# Designing a nanobody against a Bacteroidota nucleotidyltransferase domain protein

The target is a polymerase beta nucleotidyltransferase domain-containing protein from Bacteroidota.

Target sequence: MTKNNFEKEKLIRYWIDRTIENYLRLIRKKYDGIEKAYLFGSYAKGKSNQDSDIDLALIFKDLDDLERFDIQVQLMLMAAQIDSRIEPHPISINDFNSGNPFVAEIQKTGIEIKYG

Starting nanobody: AVQLQASGGGFVQPGGSLRLSCAASGFTLSSYSAGWFRQAPGKEREFVSAISWTGDYTYYADSVKGRFTISRDNSKNTVYLQMNSLRAEDTATYYCAARPAGILFFTDPSYYDYWGQGTQVTVSS

Predicted starting complex, target first:
């Protein structure tokens, strides 16, 4: 049983990794201004289960207040095409550097997905 | 048989350069993410660099950033590690590895299914 649980967990991690890659490939076709991405929340902290959200912070170089709501909606619609558990969080680079409690959690416990 | 063949190691003076190659046979590397790990005598194997299956994402250990560059050539079924500005602490056996496609957990060797036998890099004056 423990060995089977280990193999199941490895497959879940592999599938989450592929899911995130597929999502990032999809959104990059529409948005070229994403500087950084982070996986955070329960999956980044190793406290997730099969029903947990896949929390992704998407750091935009320029995120206009007028565009923010529309971008949020489009990111959620694109997430539904890949995996409905994906929760995208568009964040301006200025807000990311602000030190507010939400961003601080991402910086402390998040896993950066580096763009090459 | 499925194999990864690492090559390109050797002896080099500090500040020198080497290019490692990792050629896959028996499977198509373009469907896999790839990584380089290294192990010095008496030390644990450590992550060096990784590249996603598309080549869009690259990762580097802090100790090698700015000096090493990972790349892939899917037409040659091969991944490369260009090592510049080599230092004595880079002396190790370098292993290439391949894993199912993905962009997370690149530093965890348990996610890599295929491993090369390694190539020795020795940096000494």
């Amino acid at each position: 049983m423990t060995k089977n649980n280990f193999e199941k967990e490895k497959l879940i991690r592999y599938w989450i990794d592929r899911t995130i890659e597929n999502y990032l490939r999809l959104i990059r076709k529409k948005y070229d201004g994403i500087e950084k991405a982070y996986l955070f929340g329960s999956y980044a902290k190793g406290k997730s289960n099969q029903d947990s959200d896949i929390d992704l912070a998407l750091i935009f170089k320029d995120l206009d207040d007028l565009e923010r709501f529309d971008i949020q909606v489009q990111l959620m619609l694109m997430a539904a095409q890949i995996d409905s558990r994906i929760e995208p969080h568009p964040i301006s680079i200025n807000d990311f550097n602000s030190g507010n409690p939400f961003v601080a959690e991402i910086q402390k416990t998040g896993i950066e997905i580096k763009y090459g | 048989a499925v194999q990864l063949q690492a090559s390109g190691g050797g002896f080099v003076q500090p500040g020198g350069s080497l290019r490692l190659s990792c050629a896959a046979s028996g499977f198509t590397l373009s469907s896999y993410s790839a990584g380089w790990f290294r192990q010095a005598p008496g030390k644990e194997r450590e992550f060096v660099s990784a590249i996603s299956w598309t080549g869009d994402y690259t990762y580097y250990a802090d100790s090698v950033k700015g000096r090493f560059t990972i790349s892939r050539d899917n037409s040659k079924n091969t991944v490369y590690l260009q090592m510049n500005s080599l230092r004595a602490e880079d002396t190790a056996t370098y292993y290439c590895a391949a894993r199912p496609a993905g962009i997370l957990f690149f530093t965890d060797p348990s996610y890599y299914d295929y491993w090369g036998q390694g190539t020795q890099v020795t940096v000494s004056s």

All structures and binding effects described here are computed, not measured.

## The CDR2 and CDR3 loops

The first variant is T54E/L104Y, in CDR2 and CDR3 respectively. The starting nanobody cannot be placed reliably on the target, so neither old residue has assignable contacts. Computed binding goes down, and the start remains the working design. The variant also lacks a reliable placement, leaving the decline unexplained.

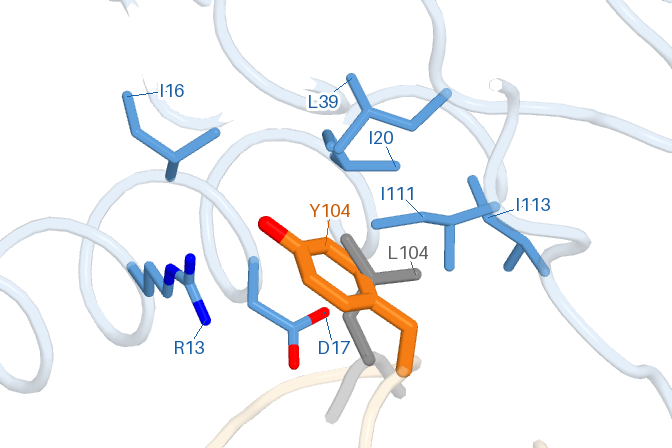
L104Y near target D17, I20 and I113, with the old side chain gray, the new one orange and target residues blue. Each close-up shows one of several predicted models, with close polar atoms joined by dashes; a bond that most other predictions lack is treated as absent in the text.

Y57F removes a hydroxyl from a CDR2 residue whose contacts are likewise unknown. The variant is predicted to bind far more tightly and becomes the working design. F57 rests against target E21, L24, R25, R28 and Y115. Their carbon atoms probably form a nonpolar site that suits a ring without a polar tip.

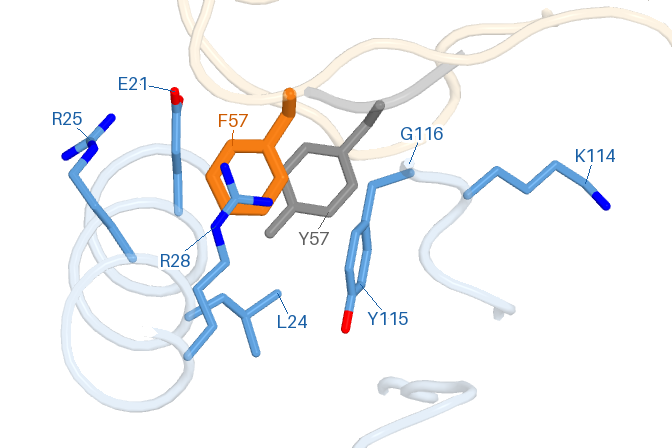
Y57F among target E21, L24, R25, R28 and Y115.

## CDR3 around target D17

In L29F/I103V, L29 of CDR1 has no lasting target contact, while I103 touches target E21 and I113 and hydrogen-bonds through its backbone to target D17. The pair is computed to be unfavorable and is dropped. F29 finds no steady partner and V103 keeps the same ones, so the contacts do not explain the loss.

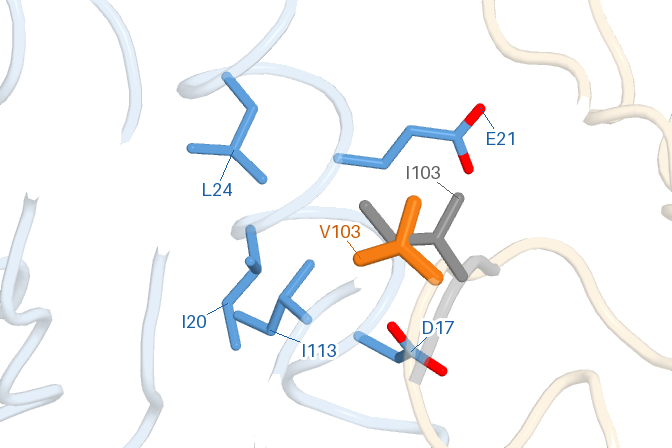
I103V beside target D17, E21 and I113.

A101D/S110Y replaces an alanine lying against target R18 and a serine whose backbone bonds to target K10. The modelled interaction gets much weaker, and the working design stands. No dependable placement remains. Aspartate might seem a natural partner for arginine, but there may be room only for alanine, or the bulky Y110 may be responsible.

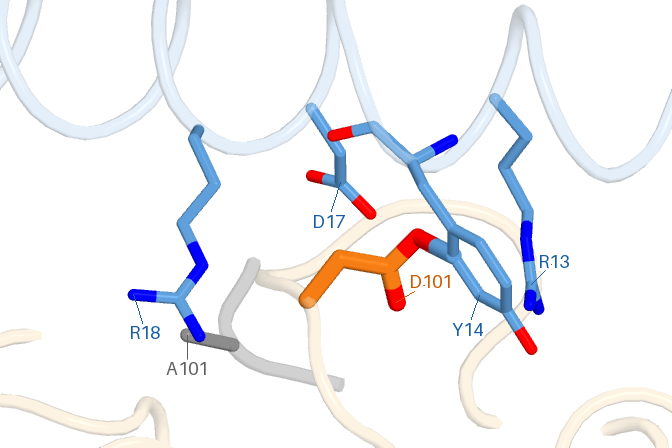
A101D near target Y14, D17 and R18.

I103L/L104I exchanges neighbors whose backbones both bond to target D17. Beside the I103 site, L104 nestles against target D17, I20, L39 and I113. Computed binding falls sharply, and the swap is discarded. The binding mode becomes uncertain. Since these side chains are isomers, shape probably matters at one or both positions.

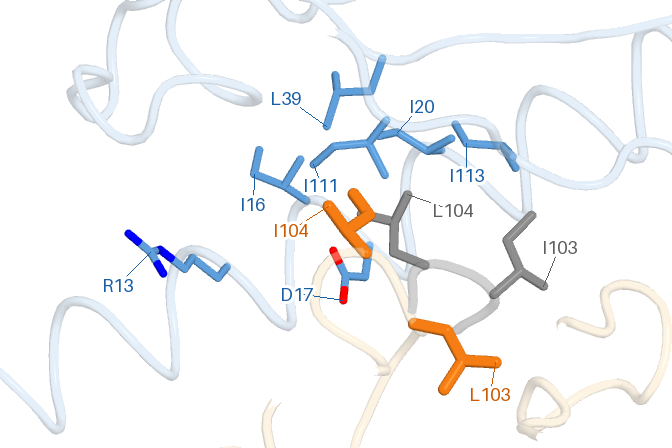
I103L/L104I with target D17, I20, L39 and I113.

Next, I103V alone shortens the side chain touching target E21 and I113. The variant is predicted to bind more weakly and is not kept. V103 retains those partners and the backbone bond, while binder T54 loses its hydrogen bond to target R25 and binder D56 settles against that arginine. Valine may fill the site less well, which could also account for the L29F/I103V result.

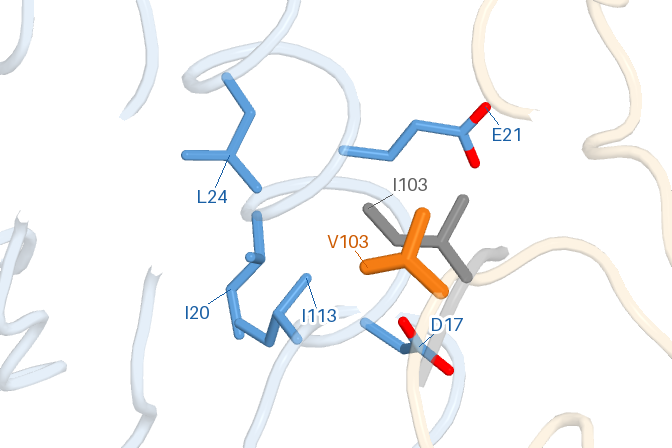
I103V amid target D17, I20, E21, L24 and I113.

## CDR2 along the target helix

S52A/W53F alters S52, which only grazes target E21, and W53, which hydrogen-bonds to it. The modelled interaction gets weaker, so neither substitution stays. A52 remains peripheral, while F53 contacts target R18 and E21 and bonds to E21 through its backbone. Binder T54 shifts its hydrogen bond from target R25 to E21, and binder R99 meets target Y14. Losing the polar groups may matter, but the two effects cannot be separated.

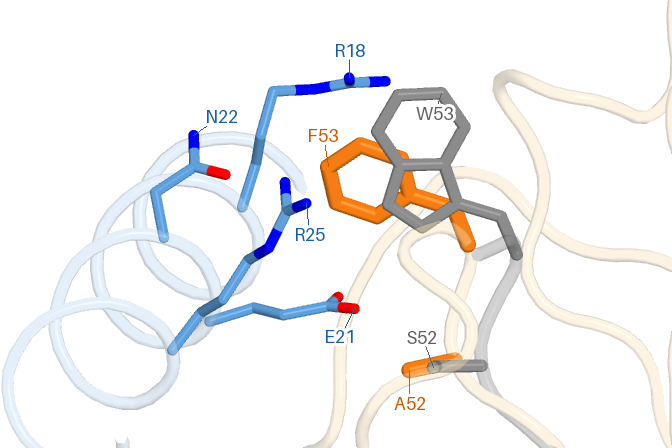
S52A/W53F near target R18, E21 and R25.

T54S removes a methyl group from the residue that hydrogen-bonds to target R25. Computed binding is essentially unchanged, and the working design keeps threonine. S54 bonds to target E21 and leans on R25, while binder Y111 replaces F105 against target R13. Either small hydroxyl-bearing side chain seems to serve.

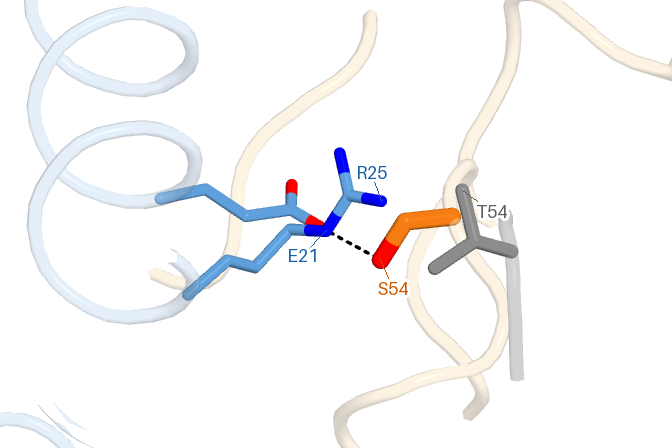
T54S with target E21 and R25.

F57Y/P100T restores the hydroxyl to the ring beside target L24 and Y115, and replaces a CDR3 proline resting on target Y14. This is computed to be strongly unfavorable and is set aside. The nanobody again has no reliable placement, as with every design carrying Y57, though T100 may contribute.

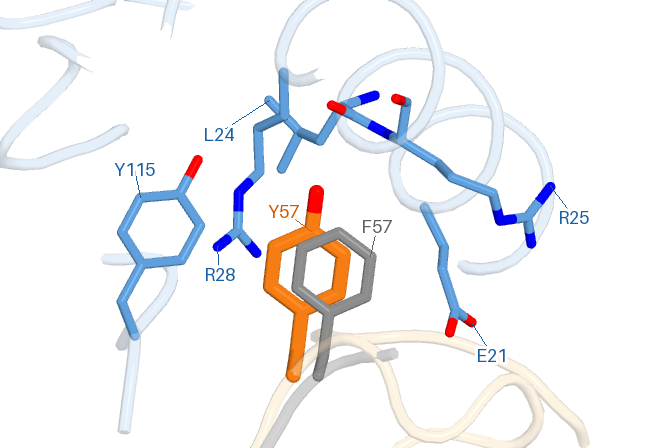
F57Y among target E21, L24, R25, R28 and Y115.

## The nonpolar patch around target I113

T54D/L104K puts charges at the threonine bonded to target R25 and the leucine touching target I20, L39 and I113. The variant is predicted to bind far more weakly and is rejected. Its contacts cannot be assigned. Burying lysine among nonpolar residues is a plausible cost, although D54 is not tested separately.

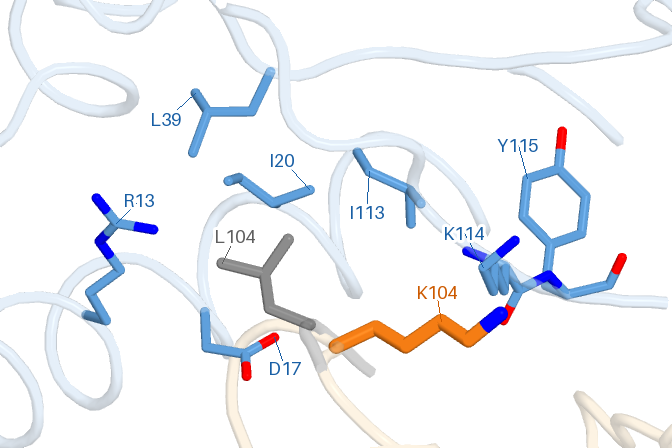
L104K, overlaid on the working design's pose, near target I20, L39 and I113.

I103D/T107I changes the isoleucine against target E21 and I113, along with a threonine that just brushes target K114. Computed binding drops steeply, leaving the working design unchanged. No clear binding mode survives. Aspartate would plausibly sacrifice nonpolar contact and repel target D17 and E21, while the effect of I107 is unknown.

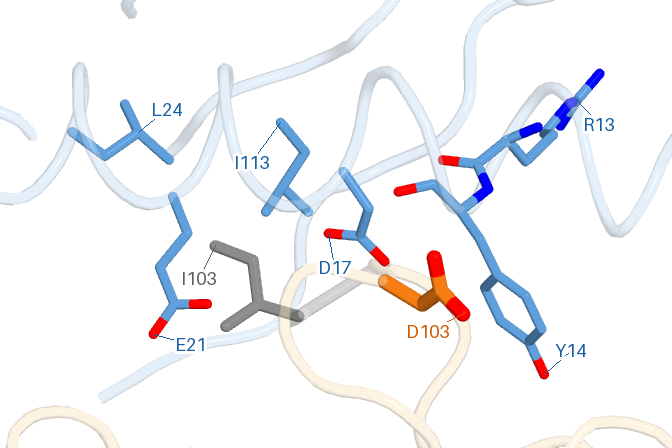
I103D, superimposed on the working design's pose, beside target D17, E21 and I113.

## CDR3 around target R13 and Y14

In S110N/D113K, both old residues engage target K10, S110 by a backbone hydrogen bond and D113 by a salt bridge. The modelled interaction stays about level, and the pair is not adopted. N110 keeps the backbone bond, whereas binder K113 has no stable contact. The salt bridge therefore appears dispensable.

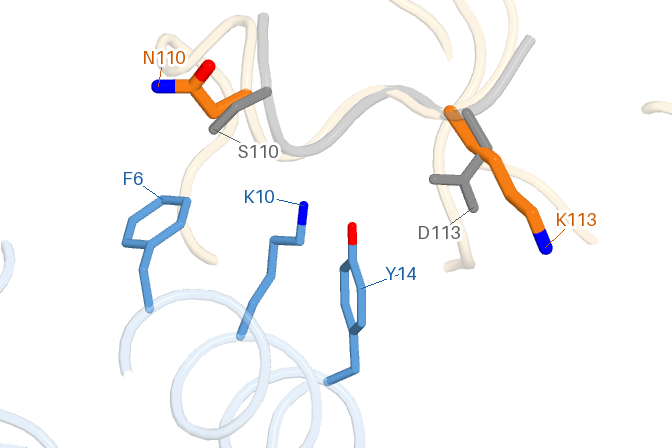
S110N/D113K near target F6, K10 and Y14.

W53S/Y111E removes two aromatic side chains. W53 bonds to target E21, while Y111 lies against target K10 and Y14, with a backbone bond to the latter. Computed binding goes up, and this becomes the working design. E111 forms a salt bridge with target R13, and S53 scarcely reaches E21. Binder S110 loses its bond to target K10, and binder D56 sits against target R25, close to the similarly charged E21. The new bridge may outweigh these costs, but neither substitution is isolated.

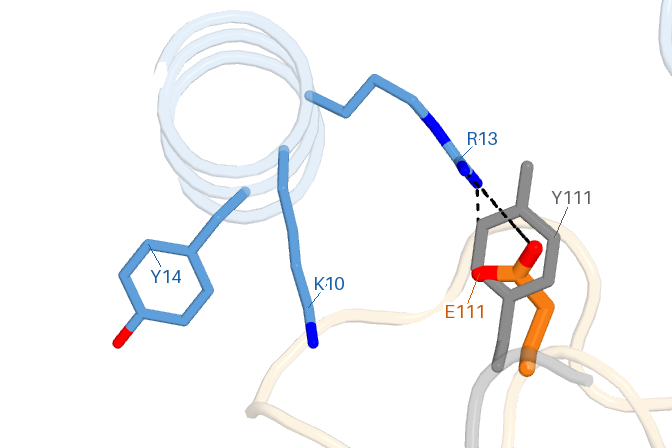
Y111E beside target K10, R13 and Y14.

P100R/I103V replaces the proline on target Y14 and again trims the isoleucine touching target E21 and I113. The modelled interaction gets far weaker, and the variant is dropped. Both positions keep their partners, but binder T58 loses its backbone pairing with target G116. Valine is suspect given its earlier results, though the contacts do not clearly explain so large a loss.

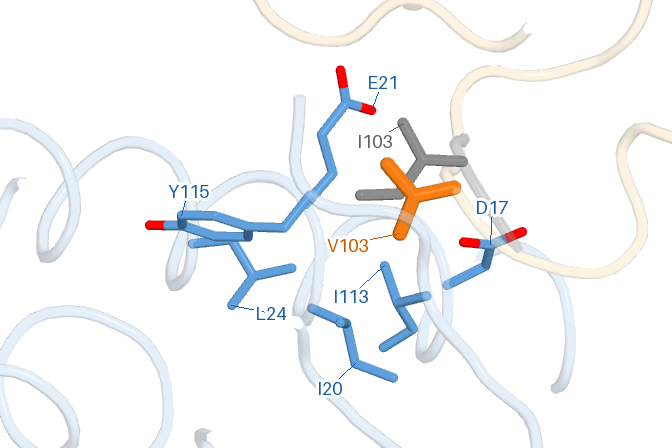
I103V near target D17, E21, I113 and Y115.

P100R/F106W replaces the same proline on target Y14, together with a phenylalanine that lightly touches target K114. The combination is computed to be favorable and is carried forward. R100 keeps the Y14 contact and adds a salt bridge to target D17, while W106 hydrogen-bonds to the K114 backbone, presumably through a ring NH that phenylalanine lacks. Binder D56 also gains a salt bridge to target R28. These polar contacts may explain the gain, but arginine also appears in the preceding variant and cannot be credited alone.

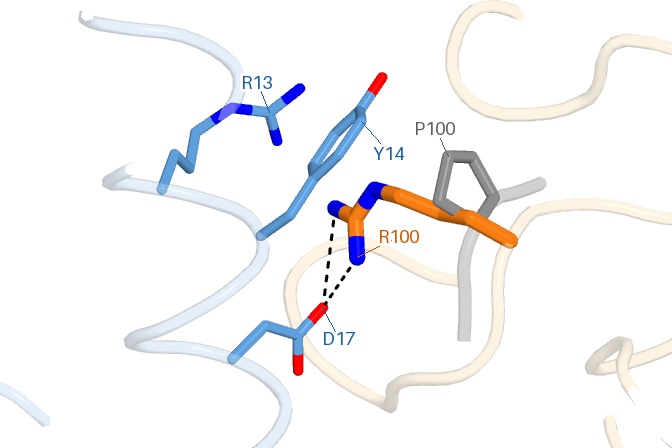
P100R with target R13, Y14 and D17.

## The interface as a whole

The best design overall carries W53S/Y57F/P100R/F106W/Y111E. It has a confidently modelled interface and is predicted to bind far more tightly than the start.

Final sequence: AVQLQASGGGFVQPGGSLRLSCAASGFTLSSYSAGWFRQAPGKEREFVSAISSTGDFTYYADSVKGRFTISRDNSKNTVYLQMNSLRAEDTATYYCAARRAGILFWTDPSEYDYWGQGTQVTVSS

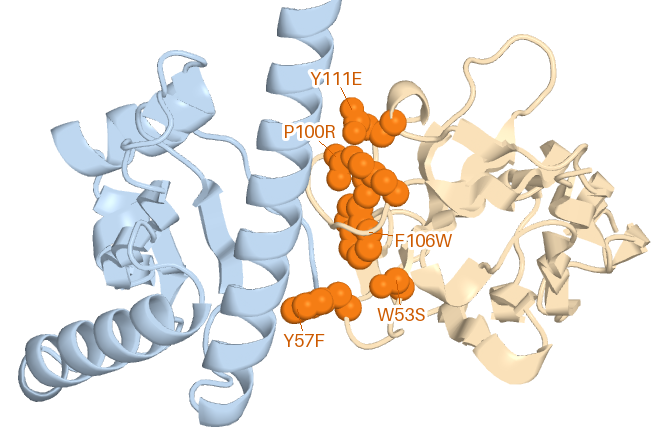
The final complex, with the target pale blue, the binder pale orange and side chains that differ from the start as orange spheres.

The predictions favor a nonpolar core on the binder: phenylalanine at 57 against target L24 and Y115, and isoleucine at 103 and leucine at 104 against target I113, with both their backbones bonded to target D17. Single substitutions support the choices at 57 and 103, whereas the evidence for 104 comes only from pairs.

Around this core, they favor a small hydroxyl-bearing residue at 54 and complementary charges, with binder D56 facing target R25 and R28, and binder R99 and R100 facing target D17. R100 is favored in combination with W106, and E111, facing target R13, in combination with S53.

They argue against tyrosine at 57 and valine at 103. Less certainly, they also disfavor charge at 103 or 104, exchanging those two side chains, and aspartate in place of the small A101.